Student: This site poses a mixed chemical problem. Greasy side chains sit close to several arginines, beside a loop that offers a glutamate and exposed backbone. One small binder face has to satisfy all of that. The target is a sensory transduction regulator from Streptosporangiaceae, and the binder is a 64-residue minibinder.
Target sequence: MTPSPPVVRPDRQLVEEILNELELGYTVDSEGDLAIATPQLTVYFLFGQEGALFTVRTFYERKFSVADKPKLLTALNEWNVDTVWPKVYAYTQDNGVVRVIGDSQLYCGAGVTREHLTTVIAHWTRSAIRFHRWLTDRLAYEIG
Starting binder, our first parent sequence: MKKQIVIQGEDGSIADLDEDHYLIKKIGDIFFVLEFSKSENNFSKLLDAFDTQEDAIKYVESLN

Structure prediction before any mutation:
Amino acid sequence: MTPSPPVVRPDRQLVEEILNELELGYTVDSEGDLAIATPQLTVYFLFGQEGALFTVRTFYERKFSVADKPKLLTALNEWNVDTVWPKVYAYTQDNGVVRVIGDSQLYCGAGVTREHLTTVIAHWTRSAIRFHRWLTDRLAYEIG
Amino acid sequence: MKKQIVIQGEDGSIADLDEDHYLIKKIGDIFFVLEFSKSENNFSKLLDAFDTQEDAIKYVESLN
């Protein structure tokens, strides 16, 4: 006989506890935000709408020129048509450098179990990494 | 010098090496490859992630 696990809205404390339990190396930035960094990307965990909107946001380290932006946007659209997570998009910094962000989101208004959240964190971190590999292969003969 | 490669056992066990090594850790159905650094205060840096242990092993062996 097993009682149902409790459900809670995600917050920084819970995600930090999960990352510690998993022994996944993470950092806490000056704003208190949790991140997992690789040489190619940095994954942030964000808590919108008082925890009802859990976002895993990835910043990709690869930089693109404005001249390459049309080819980049075509590739990003192809990924988004075929793949649920992450949703990927480009932005142009004030200095003219184009960067990519990937978002994966879960509505948690009724809460999630700790086990569910752990699975989501693992899968979306893997998905962020998979996009990097995909994009590298997709652009191999089009940009630099 | 090649780094040791630690693979999490079926029971969830991980050999405790007090030196730098690579670690393959299963979380859910995902196999994460981590680089353990004793000099970085025992930090386990994420390198890559795979859907099978076989692919994770092939990746980590390519690093050595």
């Amino acid at each position: 006989m097993t009682p149902s696990p409790p459900v809670v809205r995600p917050d920084r404390q819970l995600v930090e506890e999960i990352l510690n339990e998993l022994e996944l190396g993470y950092t806490v930035d000056s704003e208190g935000d949790l991140a997992i960094a690789t040489p190619q990307l940095t994954v942030y965990f964000l808590f919108g709408q008082e925890g009802a909107l859990f976002t895993v946001r990835t910043f990709y380290e690869r930089k693109f020129s404005v001249a390459d932006k049309p080819k980049l946007l075509t590739a990003l659209n192809e990924w988004n048509v075929d793949t649920v997570w992450p949703k990927v998009y480009a932005y142009t910094q004030d200095n003219g450098v184009v960067r990519v962000i990937g978002d994966s989101q879960l509505y948690c208004g009724a809460g999630v179990t700790r086990e569910h959240l752990t699975t989501v964190i693992a899968h979306w971190t893997r998905s962020a990494i998979r996009f990097h590999r995909w994009l590298t292969d997709r652009l191999a003969y089009e940009i630099g | 010098m090649k780094k040791q490669i630690v693979i999490q056992g079926e029971d969830g066990s991980i050999a405790d090496l007090d030196e730098d090594h690579y670690l393959i850790k299963k979380i859910g159905d995902i196999f994460f490859v981590l680089e353990f650094s004793k000099s970085e205060n025992n930090f386990s840096k994420l390198l890559d992630a795979f859907d099978t242990q076989e692919d994770a092993i092939k990746y980590v062996e390519s690093l050595n």

Tutor: Keep one caution in mind: the structures and the binding outcomes alike are predictions computed from modelled complexes, not measurements. In the starting model, the binder's strands 2 and 3 cover the target's Leu22, Leu24 and Ala122. Its strand 4 runs along the target's loop at Glu23 to Tyr26 and reaches Ile36, Thr38, Arg126 and Arg133.

Student: Start in the greasy part, then. Are p.Ile27Gln on strand 2 and p.Phe32Tyr on strand 3, made together, harmful or helpful?

Tutor: Harmful, apparently, and by a large predicted margin. In the parent sequence, Ile27 packs against target Leu22, Leu24 and Ala122, while Phe32 covers Ala122 and Thr125. With both replacements the model gives no reliable placement, so the new contacts can't be read. Polar glutamine probably suits that greasy patch poorly, but the pair can't be separated.

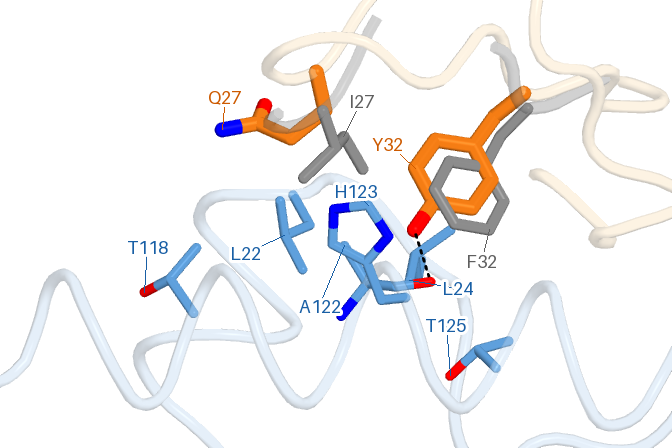
Close-up of p.Ile27Gln and p.Phe32Tyr, old side chains gray and new ones orange, with target residues including Leu22, Leu24, Ala122 and Thr125 in blue. In every panel, a dashed line is a polar contact in that particular model; a bond that most other predictions lack is treated as absent in the text.

Student: Next is strand 4, where Ser44 pairs backbone to backbone with target Gly25. Predict the direction in which p.Ser44Ala shifts affinity.

Tutor: Downward; affinity likely drops. Yet Ala44 keeps the Gly25 pairing and adds one with Glu23. The only listed loss is Ile27's contact with Leu24. These contacts don't really explain the result, and Ser44 stays.

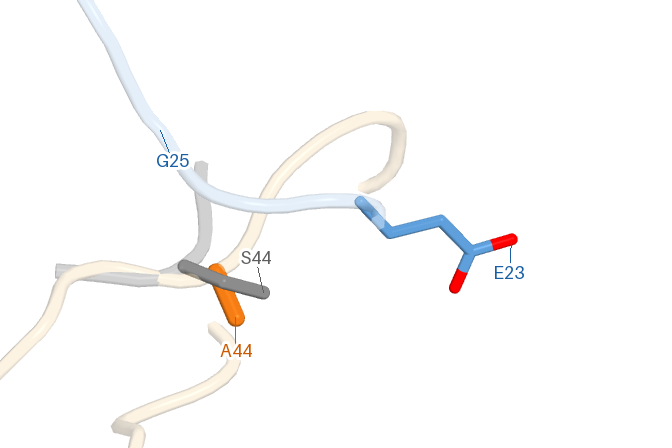
Close-up of p.Ser44Ala with target residues Glu23 and Gly25.

Student: What's the likely effect of p.Phe50Gln and p.Asp51Gln, at the end of strand 4 and in the loop after it?

Tutor: Likely no real change, so the parent sequence stands. Phe50 only grazes target Arg133, and Gln50 only grazes Arg126 and Arg133. Asp51 forms salt bridges with Arg126 and Arg130, whereas Gln51 keeps just a hydrogen bond to Arg126. Elsewhere, Lys25 gains Leu22 and Phe43 gains Asn20 and Glu23, but Ile27 loses Leu24, Lys45 loses Pro39 and Leu46 loses Ile36. A neutral polar group may be enough beside these arginines.

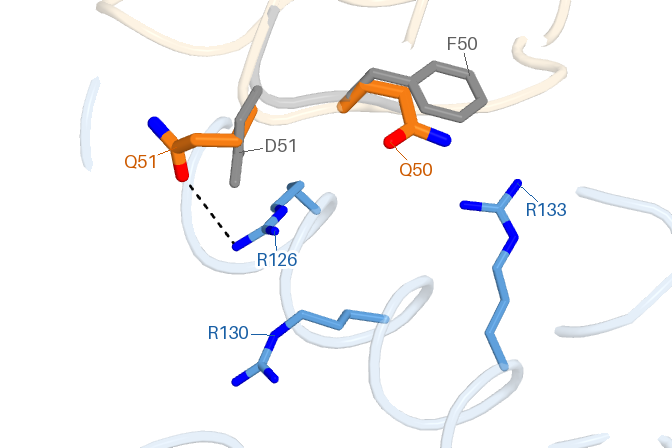
Close-up of p.Phe50Gln and p.Asp51Gln with target residues Arg126, Arg130 and Arg133.

Student: Do p.Phe43Leu and p.Asp48Tyr, both on strand 4, hurt the binder's binding?

Tutor: No, predicted binding is essentially unchanged, and neither is kept. Phe43 packs on target Gly25 and Tyr26; Leu43 holds both and adds Glu23. Asp48 gives up its salt bridge with Arg133, and Tyr48 instead packs on Gln40, Ile129 and His132, with a hydrogen bond to His132. Ser44 and Ala49 gain backbone hydrogen bonds to Glu23 and Arg126, while Ile27 loses Leu24 and Lys45 loses Pro39. The new contacts may offset the lost charge pairing.

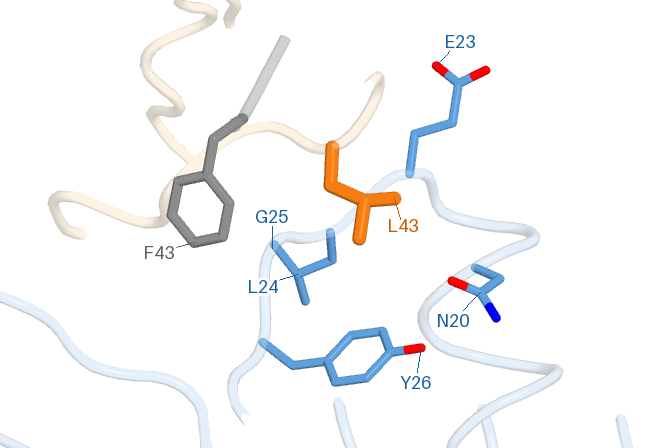
Close-up of p.Phe43Leu with target residues Asn20, Glu23, Leu24, Gly25 and Tyr26.

Student: Are p.Lys25Gln on strand 2 and p.Phe43Met on strand 4 harmful or helpful?

Tutor: Harmful, apparently, in the predictions. Lys25's side chain hydrogen-bonds to the backbone of target Leu22; Gln25 does the same and also packs on Leu22. Met43 keeps Phe43's contacts with Gly25 and Tyr26. Only Ile27's contact with Leu24 disappears. The contacts don't account for the drop, and the pair hides which replacement matters. The parent sequence is unchanged.

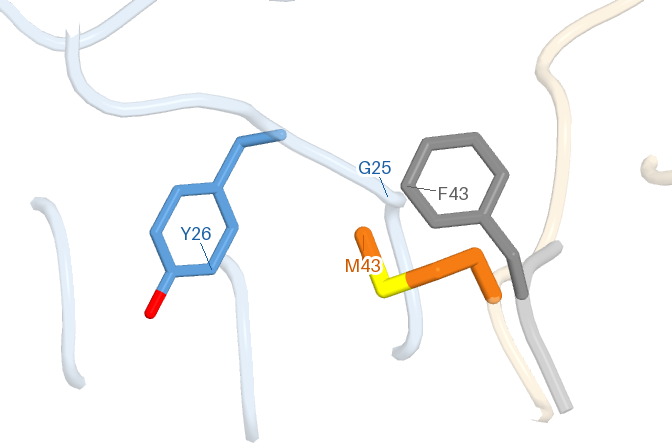
Close-up of p.Phe43Met with target residues Gly25 and Tyr26.

Student: Glu35 on strand 3 has no steady contact with the target. Predict the direction in which p.Glu35Asp shifts affinity.

Tutor: Downward; affinity likely drops. Asp35 has no steady contact either. Lys25 gains Leu22 and Ser44 gains a backbone pairing with Glu23, while Lys45 loses Pro39. Nothing there explains the result, so Glu35 stays without a clear reason.

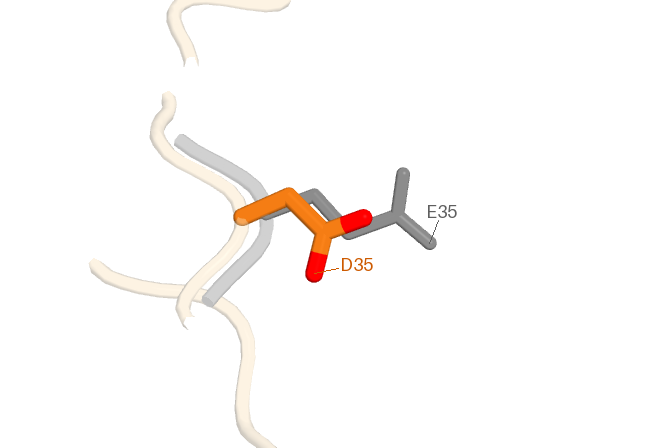
Close-up of p.Glu35Asp, with no target residue close enough to be drawn.

Student: What's the likely effect of p.Asp48Asn, at the strand 4 position facing Arg133?

Tutor: Likely a gain in binding, so Asn48 is carried into the new parent sequence. Asp48's salt bridge with target Arg133 becomes a hydrogen bond from Asn48. Leu47 now packs on Pro39, and Phe50 on Arg133. A neutral polar side chain can still suit an arginine, and the added neighbouring contacts may outweigh the lost charge.

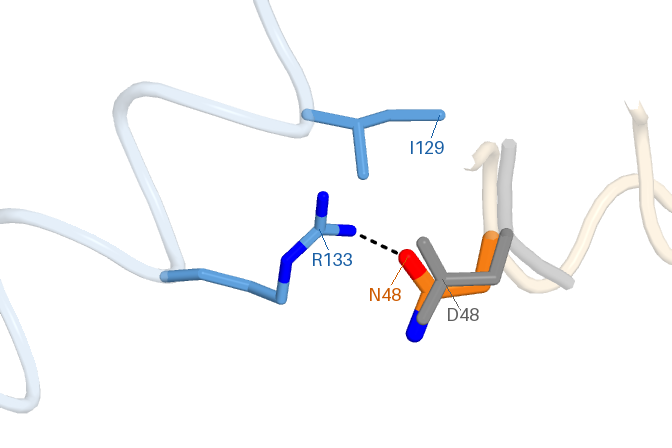
Close-up of p.Asp48Asn with target residues Ile129 and Arg133.

Student: Leu34 on strand 3 rests on target Leu24. Does p.Leu34His hurt the binder's binding?

Tutor: Yes, it hurts predicted binding badly. His34 still touches Leu24 and adds a hydrogen bond to the backbone of Glu23, and Phe32 gains Leu24. But Phe43 loses Gly25 and Tyr26, and Ser44 loses its backbone pairing with Gly25. A polar ring probably sits less well than leucine against Leu24. Leu34 stays.

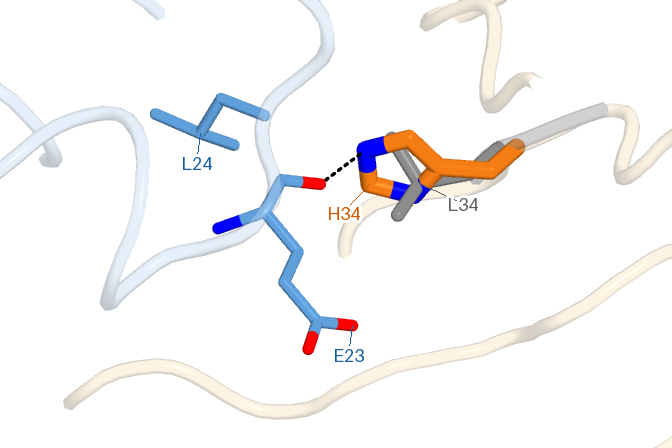
Close-up of p.Leu34His with target residues Glu23 and Leu24.

Student: Is p.Glu40Leu, in a loop, harmful or helpful?

Tutor: Neither, apparently; the prediction hardly moves. Neither Glu40 nor Leu40 makes steady contact with the target, and the one listed change is Leu47 losing Pro39. A side chain away from the interface probably has little direct say. The parent sequence keeps Glu40.

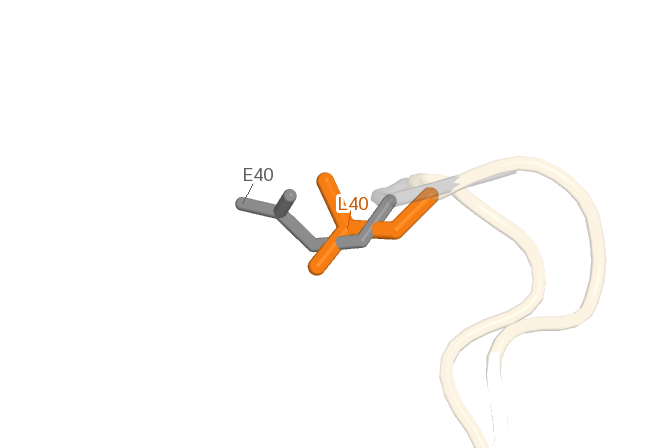
Close-up of p.Glu40Leu, with no target residue close enough to be drawn.

Student: Predict the direction in which p.His21Ala on strand 2 and p.Ser44Ala on strand 4, made together, shift affinity.

Tutor: Upward; affinity likely rises, and both replacements join the parent sequence. Position 21 has no steady target contact before or after, and Ala44 keeps the backbone pairing with Gly25. Ser13 gains a hydrogen bond to target Glu23, and Ile14 packs there with a backbone hydrogen bond. Against that, Lys25 loses its bond to Leu22's backbone and Ile27 loses Ala122. The new Glu23 contacts may help. Ser44Ala alone was predicted worse in an earlier parent, so neither replacement can claim the credit.

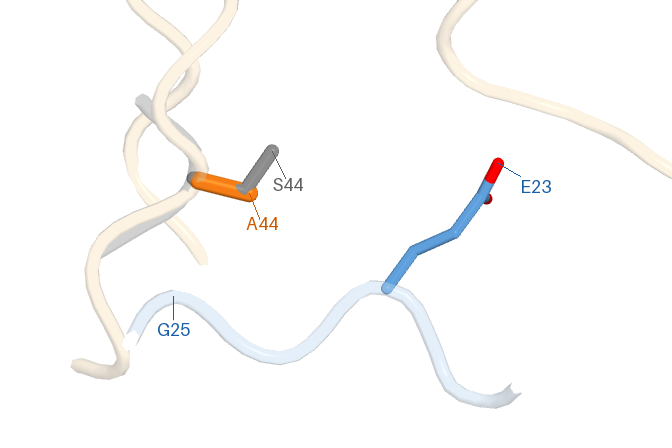
Close-up of p.Ser44Ala with target residues Glu23 and Gly25.

Student: What's the likely effect of p.Lys25Arg on strand 2 with p.Leu46Phe on strand 4?

Tutor: Likely a loss in binding, and a large one. In this parent sequence Lys25 forms a salt bridge with target Glu23; Arg25 keeps it and adds a hydrogen bond to Leu22's backbone. Phe46 keeps Leu46's contacts with Ile36, Thr38 and Ile129 and adds Leu24 and Thr125. Ile27 gains Ala122, and Phe43 gains Asn20 and Glu23. However, Leu47 loses Pro39, and Asn48 and Ala49 lose their hydrogen bonds to Arg133. Phenylalanine's extra size may disturb those neighbours, though the pair leaves this open. Neither is kept.

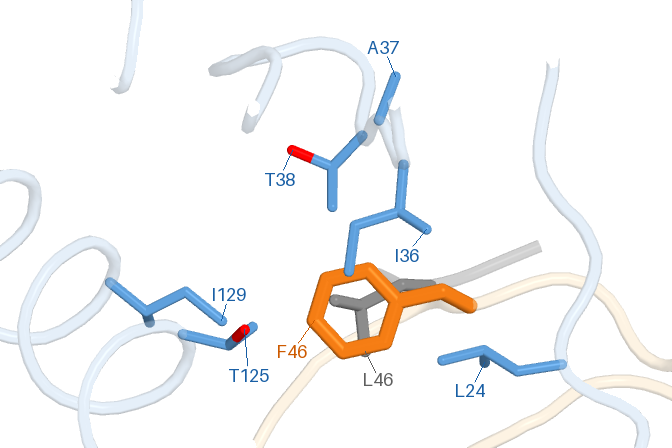
Close-up of p.Leu46Phe with target residues including Leu24, Ile36, Thr38, Thr125 and Ile129.

Student: Does p.Lys25Tyr hurt the binder's binding?

Tutor: Yes, it hurts it greatly, by prediction. Tyr25 swaps the salt bridge with target Glu23 for a hydrogen bond and packing on the same residue. Ile27 gains Ala122, but Ser13 loses its hydrogen bond to Glu23. Neutral tyrosine probably can't replace lysine's positive charge opposite a glutamate. Lys25 stays.

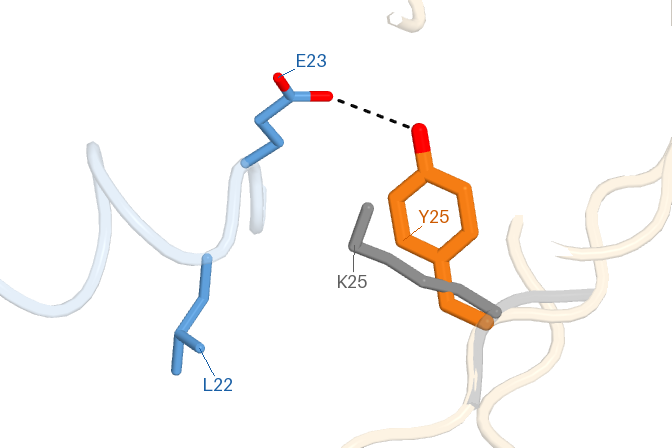
Close-up of p.Lys25Tyr with target residues Leu22 and Glu23.

Student: Are p.Phe43His and p.Ala44Arg, neighbours on strand 4, harmful or helpful?

Tutor: Harmful, apparently, so the predictions keep the parent sequence. His43 loses Phe43's packing on target Gly25 and Tyr26 and finds no steady contact. Arg44 packs on Glu23 and retains the backbone pairing with Gly25. Phe32 gains Leu24 and Asn42 gains Gly25, but Ser13 and Ile14 lose their Glu23 contacts. Histidine's polarity may suit position 43 poorly, although the pair can't be split.

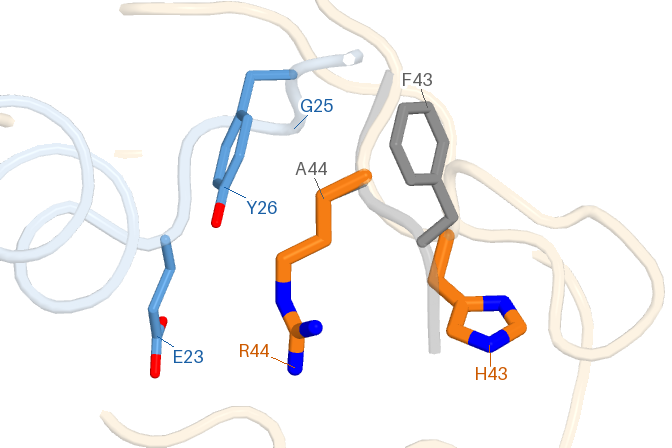
Close-up of p.Phe43His and p.Ala44Arg with target residues Glu23, Gly25 and Tyr26.

Student: Predict the direction in which p.Leu34Phe, on strand 3, shifts affinity.

Tutor: Downward; affinity likely drops. Phe34 still packs on target Leu24, and Phe32 now joins it there, but Ala44 loses its backbone pairing with Gly25. Phenylalanine is greasy enough, so its larger size may be the trouble. Leu34 stays.

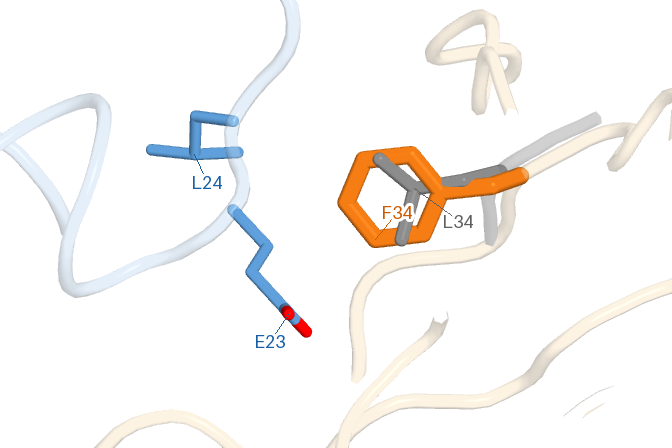
Close-up of p.Leu34Phe with target residues Glu23 and Leu24.

Student: What's the likely effect of p.Ile30His, also on strand 3?

Tutor: Likely a loss in binding, and a large one. Ile30 packs on target Ala122, His123 and Arg126. His30 keeps the last two and hydrogen-bonds to His123, but loses Ala122. Ile27 gains Ala122 and Ala44 gains a backbone pairing with Glu23, while Lys25 trades its Glu23 salt bridge for packing on Leu22, Leu46 loses Ile129 and Leu47 loses Pro39. A polar ring is probably a poorer match for Ala122 than isoleucine. Ile30 stays.

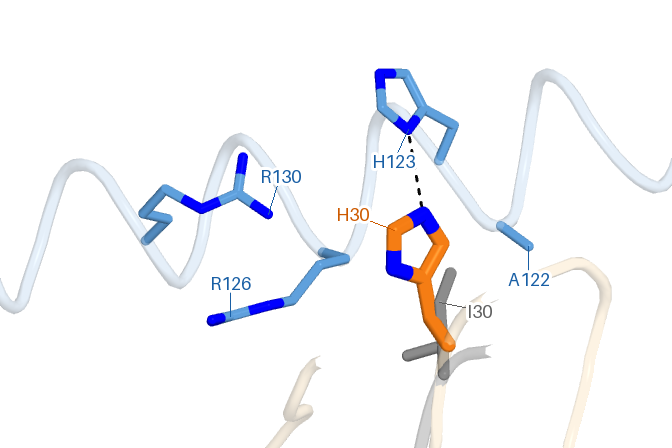
Close-up of p.Ile30His with target residues Ala122, His123, Arg126 and Arg130.

Student: Do p.Ala44Gly and p.Ala49Leu, both on strand 4, hurt the binder's binding?

Tutor: Yes, they hurt it greatly, by prediction. Gly44 keeps the Gly25 pairing and adds Glu23. Ala49 packs on target Arg126 and makes a backbone hydrogen bond to Arg133; Leu49 keeps both and adds Thr125 and Ile129. Lys25 gains a hydrogen bond to Leu22's backbone. Phe43 gives up Gly25 for Asn20 and Glu23, and Leu47 loses Pro39. Leucine's bulk may be too much at position 49, but the pair leaves that unproven. Both alanines stay.

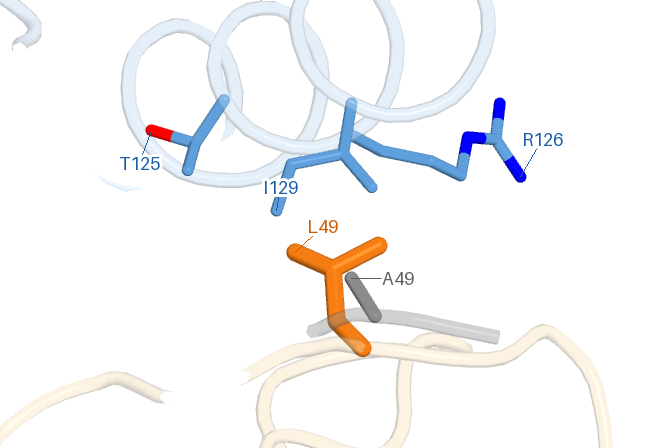
Close-up of p.Ala49Leu with target residues Thr125, Arg126 and Ile129.

Student: Is p.Leu46Trp, on strand 4, harmful or helpful?

Tutor: Harmful, apparently, and the predicted loss is large. Trp46 keeps target Ile36, adds Leu24 and Thr125, and hydrogen-bonds to Gly25's backbone, but it leaves Thr38 and Ile129. Ile27 gains Ala122 and Phe43 gains Asn20, while Lys25 swaps its Glu23 salt bridge for packing on Leu22. Tryptophan is probably too large here. Leu46 stays.

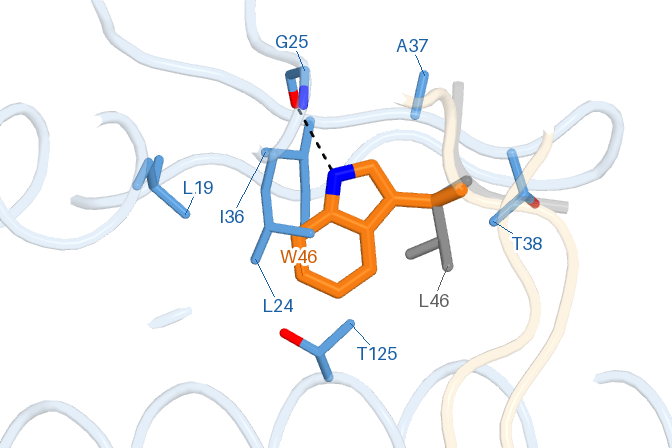
Close-up of p.Leu46Trp with target residues including Leu24, Gly25, Ile36, Thr38 and Thr125.

Student: Predict the direction in which p.Phe43Tyr shifts affinity.

Tutor: Neither direction; affinity likely unchanged. Tyr43 packs on target Gly25 and Tyr26 just as Phe43 does. Tyrosine keeps the aromatic ring, which probably explains the tie. The parent sequence keeps Phe43.

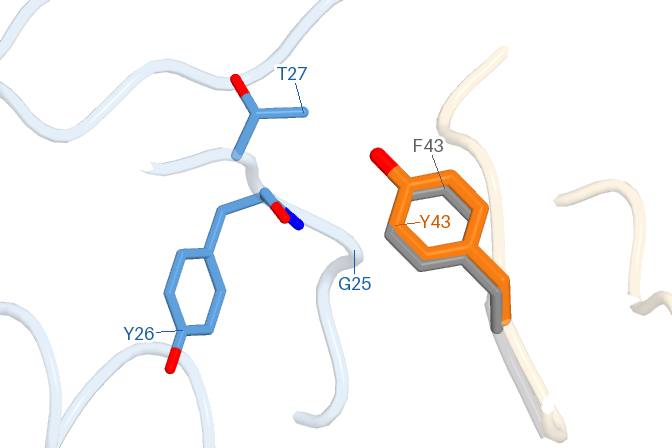
Close-up of p.Phe43Tyr with target residues Gly25, Tyr26 and Thr27.

Student: What's the likely effect of p.Ile27Val on strand 2 with p.Leu34Phe on strand 3?

Tutor: Likely a loss in binding. Ile27 packs on target Leu22 and Leu24; the smaller Val27 makes only marginal contact with Leu22 and Ala122. Phe34 still packs on Leu24, and Phe32 gains it. Valine may fill the space less well, but Leu34Phe alone is also predicted worse, so valine's share is unclear. Neither is kept.

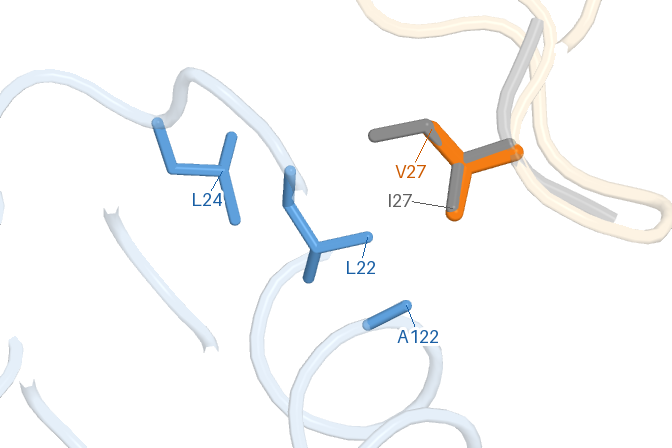
Close-up of p.Ile27Val with target residues Leu22, Leu24 and Ala122.

Student: Which design is best overall, and what does this target want from a binder?

Tutor: The best is the parent sequence carrying p.His21Ala, p.Ser44Ala and p.Asp48Asn, predicted to bind far better than the start.
Final binder: MKKQIVIQGEDGSIADLDEDAYLIKKIGDIFFVLEFSKSENNFAKLLNAFDTQEDAIKYVESLN

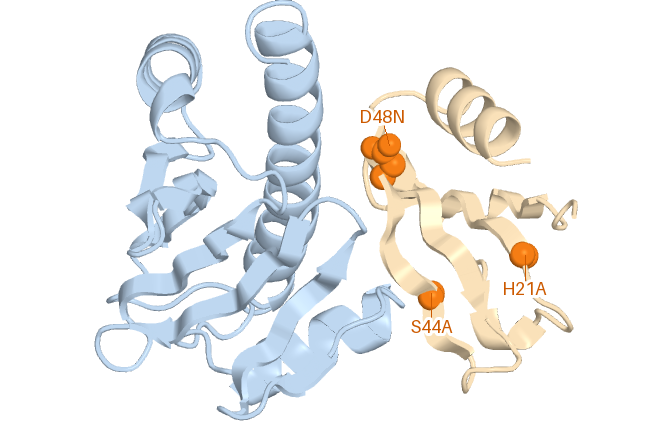
The whole final complex, target pale blue and binder pale orange, with the side chains that differ from the start as orange spheres.

Tutor: The predictions favor a greasy core of Ile27, Ile30, Phe32, Leu34 and Leu46 against the target's Leu22, Leu24, Ala122, Ile36 and Ile129. Avoid histidine at 30 or 34, phenylalanine at 34 and tryptophan at 46. Glutamine at 27 and phenylalanine at 46 look risky too, though each was tried only with a partner.

Around that core, position 25 favors lysine, whose charge faces Glu23. Position 43 takes phenylalanine or tyrosine equally well against Gly25 and Tyr26; histidine fared worse there, but alongside another replacement. Position 48 favors neutral, polar asparagine for Arg133, and position 51 seems to tolerate aspartate or glutamine near Arg126. A small alanine at 49 looks safer than leucine, with the same doubt about a paired trial.

Be wary at 44: alanine is predicted to hurt in one parent sequence, yet belongs to a winning pair in another. And leave Glu35 alone, even though its contacts don't say why. More contacts did not reliably mean better predicted binding, so judge a replacement by what its neighbours lose as well as by what it gains.